The surface that this nanobody covers is built mostly from helices. It offers nonpolar side chains, including isoleucine, phenylalanine, methionine and tryptophan, alongside polar groups and backbone atoms available for hydrogen bonding. It belongs to a HEAT repeat domain-containing protein from Segatella, and the sequence shown may be just one domain of that protein.

Target sequence: MKIKNLEEALICFKENAIIHGECTQNGDYKRGNKSHKNIINAIKYISAEHKYEILEPLLEDNNLSVRIWAAYALLHVNTPKAVKALKEIVKTDSGIMGFNAEMTLDEFKKGNI

Starting nanobody: EVQLVESGGGVVQPGGSLRLSCAASGFTGEVLADYWYRQAAGIERELIASISSGGVTKYVDSVKGRFTISRDNSENTMYLQMNSLRAEDTGLYYCARLGRLSDHPLNMTAYWGQGTLVTVSS

Folding the sequences together gives this model.
């Protein structure tokens, strides 16, 4: 799907972040890979429009995968909020999503993202 | 082609012990973490123990001090040692392996076993 505006980008980001989190946990790697591409495309659109702030409310979304993806997108834009959101997930989820948040923090500290 | 196969389940009296094994085959990617989950009838599958690629273990409160997760040096087999078993430990026990799908840190997936039944009854 081609993203035409910021509203579509935000919807695409959130819907695909939910799907990606489900697929990460259930092993549906084909659907997971597709949702991953869609999230990256949504981030690229938001970045090109210089409108990263539309993702900040998603740092407190009920869905952990949405929070992690929003934090990922905001790591270099609002580092304190993004890091705080990831640390809270690591603290409160000892499963797959907590690991995902921890790895995201580790890669950021290493300079790989 | 990736398969995880649990074994070692069975019937045991309260206070007894069991050792579960999970054999992984066909996996060629980077192992990020391995897990044990359990599912009692009518309840969602719950995480009970994890072990990271670096060997760091974590447990939920209900099994701390009683259960131990471990992995052999080859990473082909992981284990769950269950001691001081209780009736509420009855359920299907699943192993899971979290593997990386790409270089992107957020792109990973879990591979699941079929489950092995543990019944704790008098």
């Amino acid at each position: 799907m081609k993203i035409k505006n910021l509203e579509e980008a935000l919807i695409c980001f959130k819907e695909n972040a939910i799907i990606h989190g489900e697929c990460t946990q259930n092993g549906d790697y084909k659907r997971g890979n597709k949702s991953h591409k869609n999230i990256i495309n949504a981030i690229k659109y938001i970045s090109a429009e210089h409108k990263y702030e539309i993702l900040e409310p998603l740092l407190e979304d009920n869905n952990l995968s949405v929070r992690i993806w929003a934090a990922y997108a905001l790591l270099h834009v609002n580092t304190p909020k993004a890091v705080k959101a990831l640390k809270e997930i690591v603290k409160t989820d000892s499963g797959i999503m907590g690991f995902n948040a921890e790895m995201t923090l580790d890669e950021f500290k290493k300079g790989n993202i | 082609e990736v398969q995880l196969v649990e074994s070692g389940g069975g019937v045991v009296q309260p206070g007894g012990s069991l050792r579960l094994s999970c054999a992984a085959s066909g996996f060629t990617g980077e192992v990020l973490a391995d897990y044990w989950y359990r599912q009692a009838a009518g309840i969602e599958r719950e995480l009970i123990a994890s072990i990271s690629s670096g060997g760091v273990t974590k447990y939920v409160d209900s099994v701390k001090g009683r259960f131990t997760i471990s992995r052999d040096n080859s990473e082909n087999t992981m284990y769950l040692q269950m001691n001081s078993l209780r009736a509420e430990d009855t359920g299907l026990y699943y192993c899971a392996r979290l593997g990386r799908l790409s270089d992107h840190p957020l792109n990973m997936t879990a591979y699941w076993g079929q489950g092995t039944l543990v019944t704790v009854s008098s």

Residues are numbered sequentially along each chain, not by an antibody scheme. All structures and effects on binding are computed predictions, presumably reasonable guesses but not measurements.

In the starting design, the binder's third complementarity-determining loop, CDR3, makes most of the contacts, joined by CDR1 and a few framework residues. Each step alters the baseline, meaning the best design so far, and is compared with it.

## Step 1: Asp103Ser

Asp103, in the binder's CDR3, has no steady contact with the target. With serine in its place the design ranks higher, and it becomes the baseline.

Serine makes no lasting contact either, and the backbone of binder Leu106 loses a hydrogen bond to target His20. Removing a negative charge may suit the loop, but the contacts do not explain the gain.

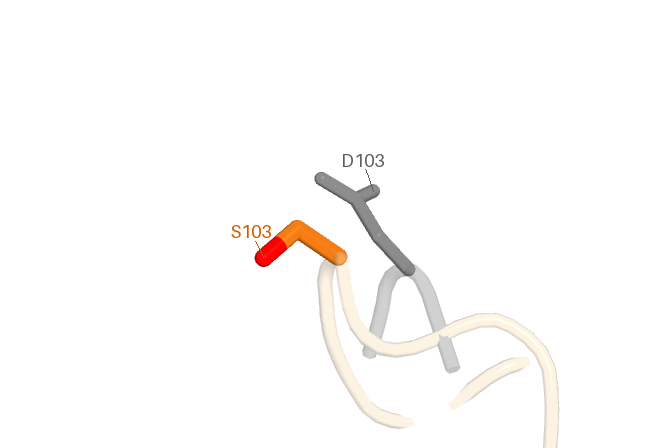
Asp103Ser is shown with the old side chain gray and the new one orange; target residues, blue in close-ups, are too distant to appear here. Dashes in these pictures mark polar contacts in a single prediction; some don't hold up in repeat predictions, and the text doesn't count them.

## Step 2: Leu98Asn

This change puts a polar amide in place of CDR3's Leu98, which rests against the target's Ile96 and Phe99. The modelled interface deteriorates sharply, and leucine stays.

Asparagine forms a hydrogen bond to target Asn100 but gives up both nonpolar contacts, while binder Thr109 loses a hydrogen bond to the backbone of target Gly27. The new bond probably cannot repay the loss of hydrophobic packing.

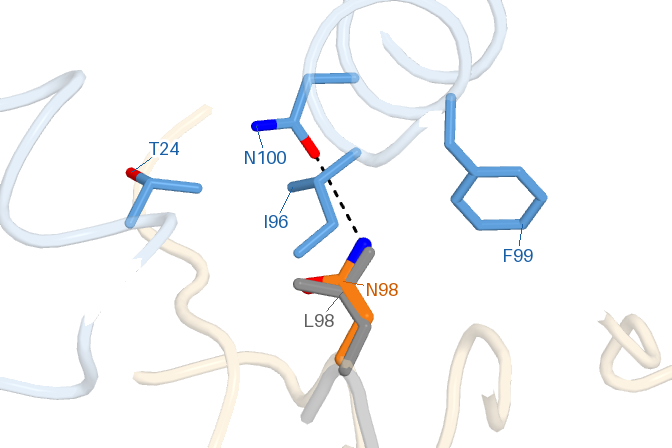
Leu98Asn is shown with target Thr24, Ile96, Phe99 and Asn100.

## Step 3: Asn107His

Asn107 of CDR3 hydrogen-bonds to target Asn33 and lies against target His36. Replacing it with histidine is expected to help, and the change is carried forward.

Histidine keeps both contacts. Nearby, binder Leu106 regains its backbone bond to target His20, and binder Thr109 leaves target Gly27 for Tyr29, where binder Leu101 loses its packing. The imidazole ring may offer His36 a broader face while preserving the hydrogen bond, though the neighboring adjustments could also contribute.

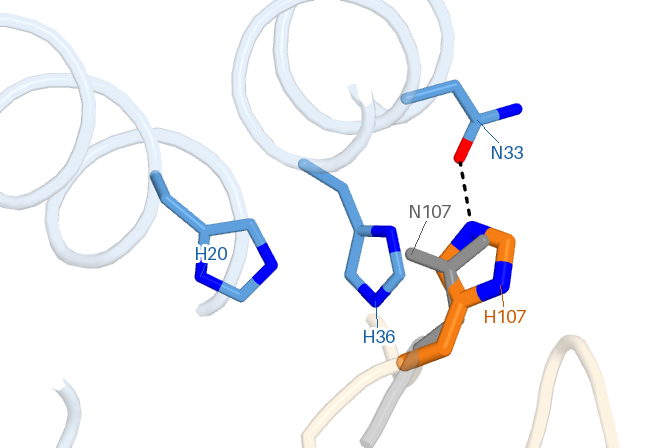
Asn107His appears beside target His20, Asn33 and His36.

## Step 4: Leu98Trp

Binder Leu98, in contact with target Ile96 and Phe99, now becomes tryptophan. The design ranks far lower, leaving the baseline as it is.

Tryptophan retains both partners and reaches target Thr24. Binder Tyr35 gains contact with Phe99, and binder Arg100 forms a salt bridge with target Glu107. However, the binder's Leu32 and Leu47 come away from the target's Phe99 and Ser94, and binder His104 loses a hydrogen bond to target His36. The bulky ring seems to make room at its neighbors' expense. Taken with the asparagine result, this suggests that both size and nonpolar character matter here.

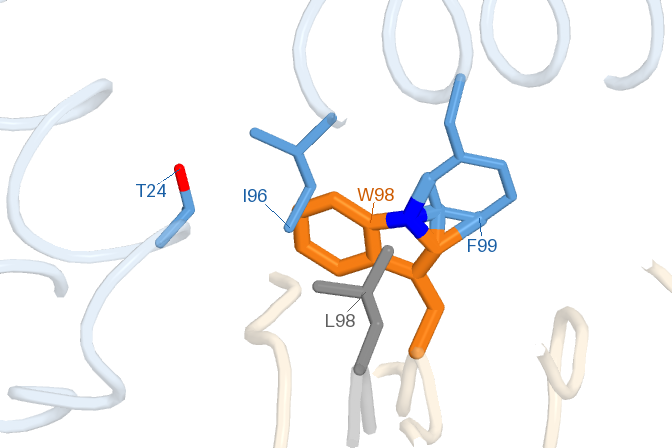
Leu98Trp is drawn with target Thr24, Ile96 and Phe99.

## Step 5: Val56Thr and His107Asn

Val56 in CDR2, which has no steady target contact, becomes threonine. At the same time binder His107, which touches target Asn33 and His36, reverts to asparagine. The predicted effect is negative, and neither change is kept.

Thr56 finds no partner, and Asn107 keeps the same two. Binder Thr109 moves from target Tyr29 to Thr24 and Gly27, and binder Leu101 returns to Tyr29. Much of step 3 is thus undone, which makes the reversion a plausible cause, although an effect of Val56Thr cannot be excluded.

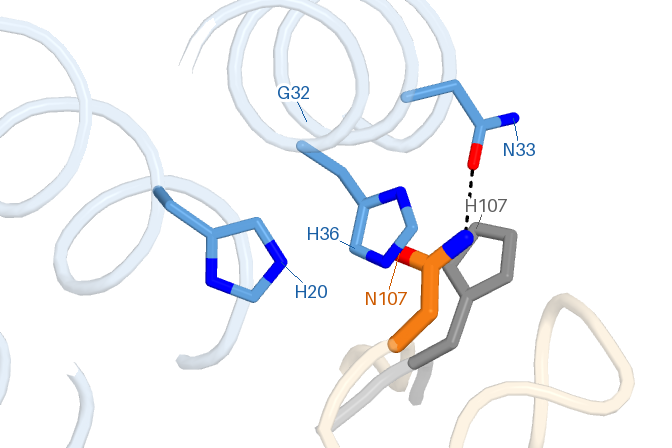
His107Asn is shown among target His20, Gly32, Asn33 and His36.

## Step 6: Arg100Ile

Arg100 in CDR3 only grazes the target's Met103. Exchanging it for isoleucine is expected to hurt considerably, so arginine remains.

Isoleucine has no stable contact with the target, and so small a difference in contacts does not account for the result. Arginine's charge may matter, or a side chain branched close to the backbone may disturb the loop.

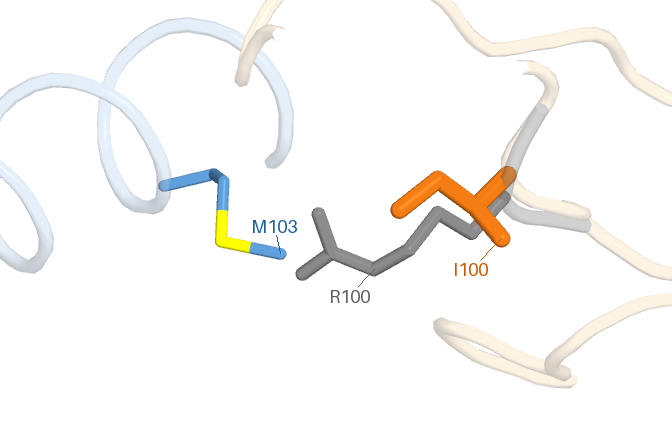
Arg100Ile appears with target Met103.

## Step 7: Leu32Trp

In CDR1, Leu32 sits against target Phe99 and is changed to tryptophan. The predicted effect is strongly negative, and the change is dropped.

Tryptophan lies on target Met103 instead. Binder Met108 also loses Phe99, and the hydrogen bond from binder His104 to target His36 disappears. The larger ring probably does not fit leucine's space and disrupts the packing around Phe99.

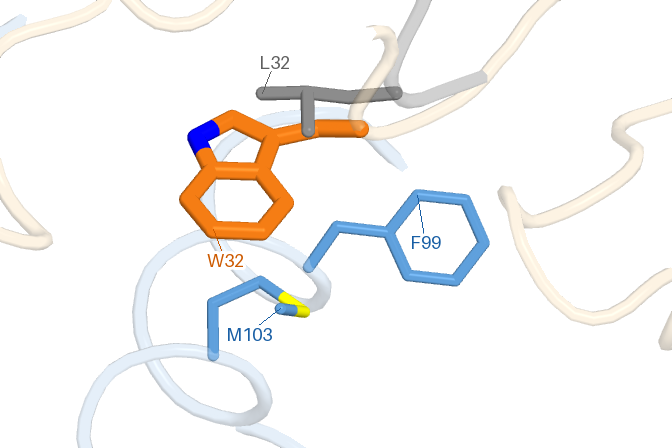
Leu32Trp is drawn beside target Phe99 and Met103.

## Step 8: Met108Ala

Met108 of CDR3 stretches across the target's Phe99, Asn100 and Met103. When it is shortened to alanine, the design ranks lower and the baseline stands.

Alanine makes a backbone hydrogen bond to target Thr24 but reaches none of methionine's three partners. Binder Pro105 gains contact with target Thr104, while binder His104 loses its bond to target His36. The likely cost is the space that a lone methyl group leaves unfilled.

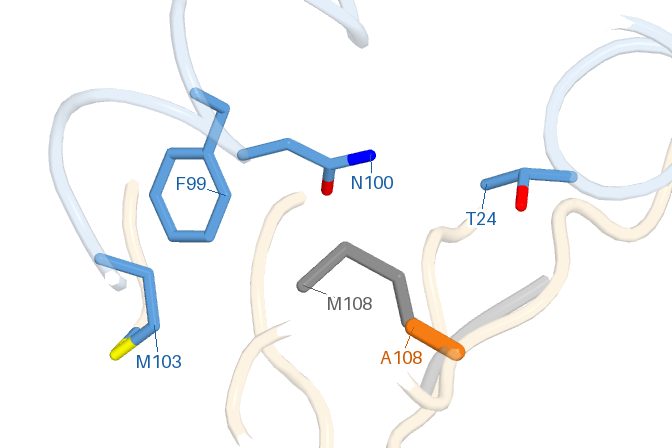
Met108Ala is shown with target Thr24, Phe99, Asn100 and Met103.

## Step 9: His107Gln and Met108Lys

Two CDR3 neighbors change together. His107, which contacts target Asn33 and His36, becomes glutamine, and Met108, which contacts target Phe99, Asn100 and Met103, becomes lysine. The modelled interface deteriorates, and both changes are set aside.

Glutamine preserves histidine's contacts. Lysine touches Phe99 and hydrogen-bonds to Asn100 but loses Met103. Placing a charge in partly nonpolar surroundings may be costly, though the effects of the two changes cannot be separated.

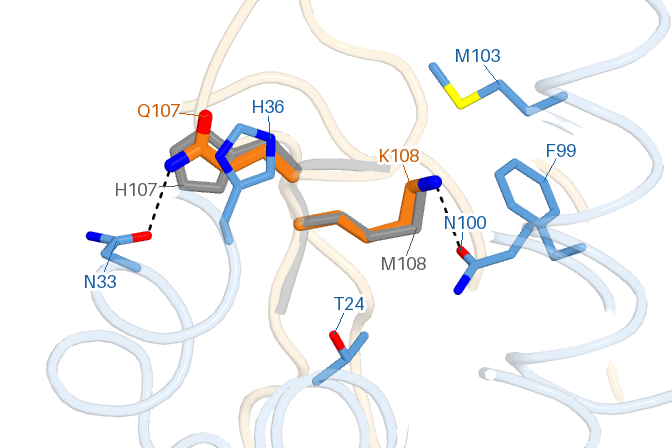
His107Gln and Met108Lys appear with target Thr24, Asn33, His36, Phe99, Asn100 and Met103.

## Step 10: Met108Gln

Here binder Met108 alone is replaced, putting glutamine where it meets target Phe99, Asn100 and Met103. This change is expected to hurt and is not retained.

Glutamine trades that packing for a hydrogen bond to Asn100. Because it is about as long as methionine, the result suggests that reach is insufficient without a nonpolar surface.

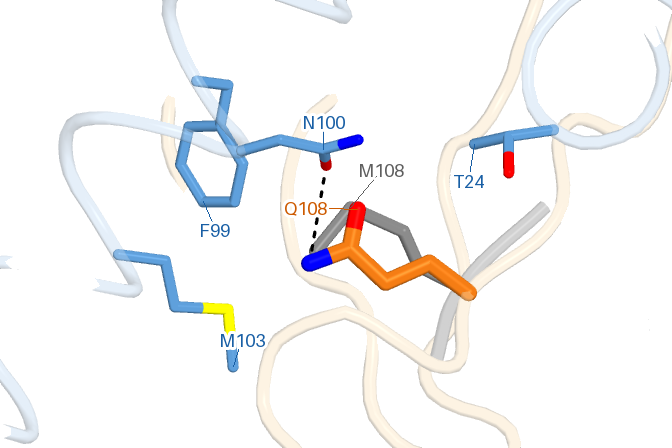
Met108Gln is drawn among target Thr24, Phe99, Asn100 and Met103.

## Step 11: Gly29Leu and Pro105Val

Gly29 in CDR1, with no steady target contact, becomes leucine. Pro105 in CDR3, which lies against target Met103, Glu107 and Ile113, becomes valine. The modelled interface improves, and both changes enter the baseline.

Valine keeps proline's partners and adds target Tyr72, whereas Leu29 makes no lasting contact. Binder Lys58 gains a salt bridge with target Glu102, and binder His104 now touches target Ile40. Fuller packing by valine, or release of proline's backbone constraint, could explain the gain. Leucine might also act indirectly by restricting CDR1, so neither change can take sole credit.

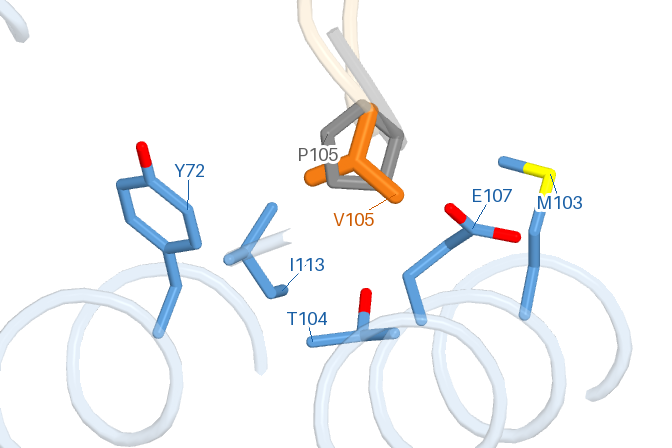
Pro105Val is shown with target Tyr72, Met103, Thr104, Glu107 and Ile113.

## Step 12: His107Ala

Changing binder His107 to alanine removes the ring that bonds to target Asn33 and rests on target His36. The design falls far lower in rank, and histidine is kept.

Alanine instead touches target Trp69 and makes a backbone hydrogen bond to target Tyr72. Binder His104 loses its bond to His36 and its contact with target Ile40, and binder Val105 leaves target Ile113. These wider losses suggest that a polar side chain long enough to reach Asn33 helps position this whole stretch of CDR3.

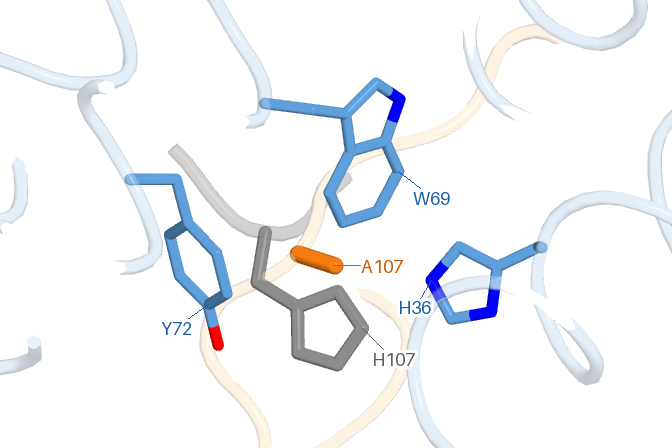
His107Ala appears with target His36, Trp69 and Tyr72, with the old binder laid onto the new pose.

## Step 13: Met108Leu

In the current baseline, binder Met108 lies against target Asn100 and Met103. Substituting leucine has a negative predicted effect, so methionine stays.

Leucine contacts target Thr24 in place of those partners, and binder Leu106 also loses Asn100. Nonpolar character alone appears insufficient: methionine's flexible, unbranched chain probably fits where the shorter, forked leucine cannot.

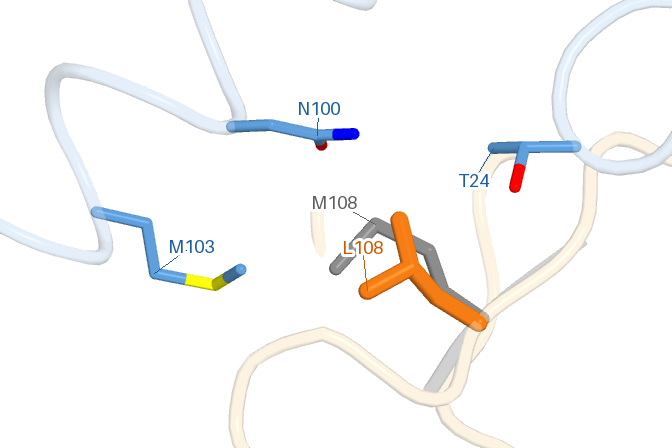
Met108Leu is drawn beside target Thr24, Asn100 and Met103.

## Step 14: Tyr35Leu

Tyr35 of CDR1, which leans on target Ile96, is changed to leucine. The modelled interface deteriorates greatly, and the baseline is unchanged.

The binder shifts on the target. Its Leu35 and Ser50 meet target Phe99, and its Arg100 pairs with target Glu107. Meanwhile, the binder's Leu32, Leu47 and Leu98 lose the target's Phe99, Ser94 and Ile96, respectively. The tyrosine ring may set the spacing that lets these leucines seat together.

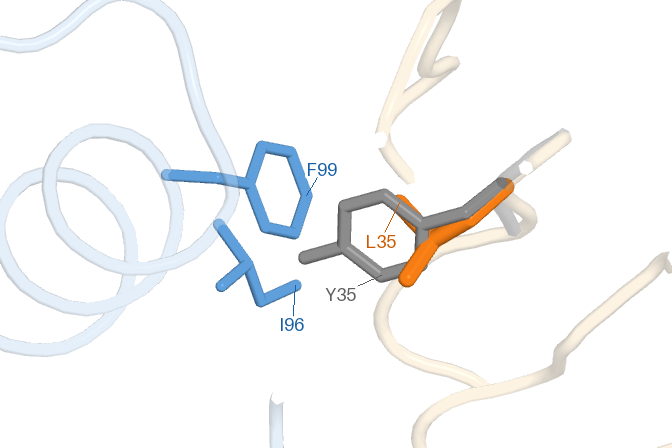
Tyr35Leu is shown with target Ile96 and Phe99, with the old binder superimposed on the new pose.

## Step 15: Leu101Gly

Leu101 in CDR3 makes only glancing contact with target Tyr29 and Asn33. With glycine there, the design ranks much lower and is discarded.

Glycine has no steady partner. Binder Leu32 loses target Met103, and binder His104 loses both its bond to target His36 and its contact with target Ile40. Leucine may support the loop's shape, which the more flexible glycine would hold less well.

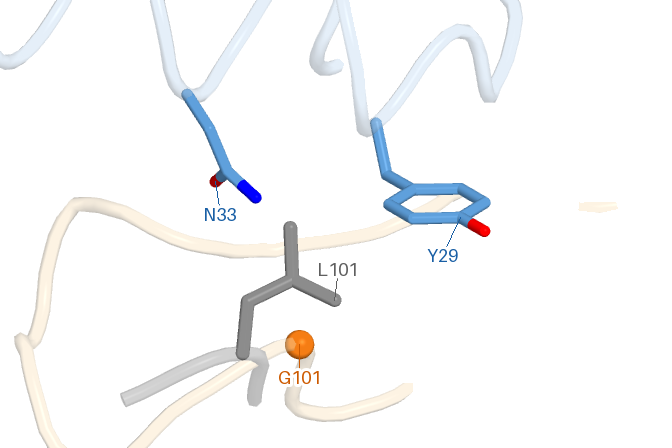
Leu101Gly appears with target Tyr29 and Asn33.

## Step 16: Met108Pro

Proline replaces binder Met108, the partner of target Asn100 and Met103. The change is expected to hurt severely and is not adopted.

The variant cannot be placed on the target with confidence, so no new contacts can be assigned. Proline lacks methionine's reach, restricts the backbone and removes an amide hydrogen, any of which could upset the loop.

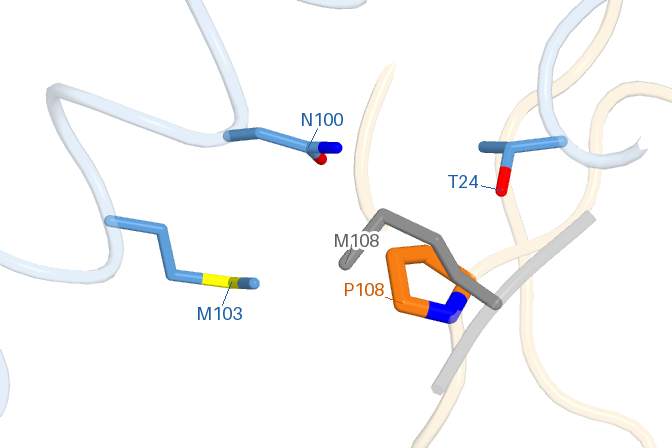
Met108Pro is drawn with target Thr24, Asn100 and Met103, with the variant laid onto the earlier design's pose.

## The resulting design

The best design overall is the baseline from step 11, carrying Gly29Leu, Asp103Ser, Pro105Val and Asn107His. It ranks far higher than the starting nanobody, and its interface is predicted with confidence.

Final sequence: EVQLVESGGGVVQPGGSLRLSCAASGFTLEVLADYWYRQAAGIERELIASISSGGVTKYVDSVKGRFTISRDNSENTMYLQMNSLRAEDTGLYYCARLGRLSSHVLHMTAYWGQGTLVTVSS

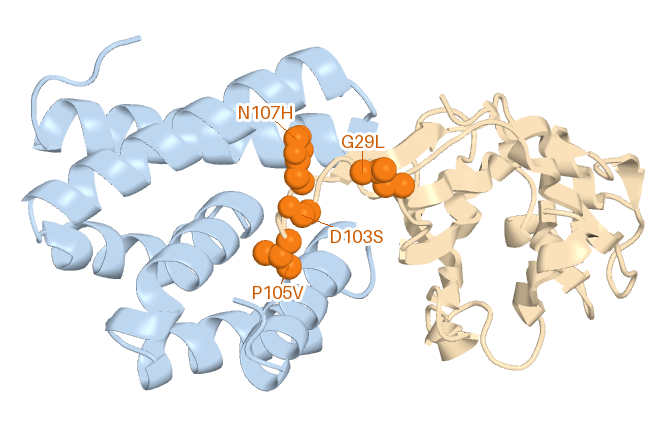
The whole final complex shows the target in pale blue and the binder in pale orange, with side chains that differ from the start as orange spheres.

## What the target wants

The predictions favor closely fitted nonpolar packing over the target's Ile96, Phe99 and Met103. On the binder, this means leucines at 32 and 98, tyrosine at 35 and methionine at 108.

CDR3 carries much of the remaining interface. Its His104 and Leu106 lie against target Trp69 and Tyr72, and its Ala110 bonds to the target's backbone, as does framework Trp112, though none of these is varied. Binder position 107 favors a side chain that bonds to target Asn33 while covering His36, with histidine ranking highest. Valine at 105 is favored in combination with leucine at 29. Away from close contact, the predictions prefer serine to aspartate at binder position 103 and favor keeping Arg100 and Leu101.

The predictions argue against tryptophan at binder positions 32 or 98, polar replacements at 98 or 108, smaller side chains at 35, 101 or 107, and alanine, leucine or proline at 108. In these models, a new hydrogen bond or salt bridge does not make up for disrupted packing.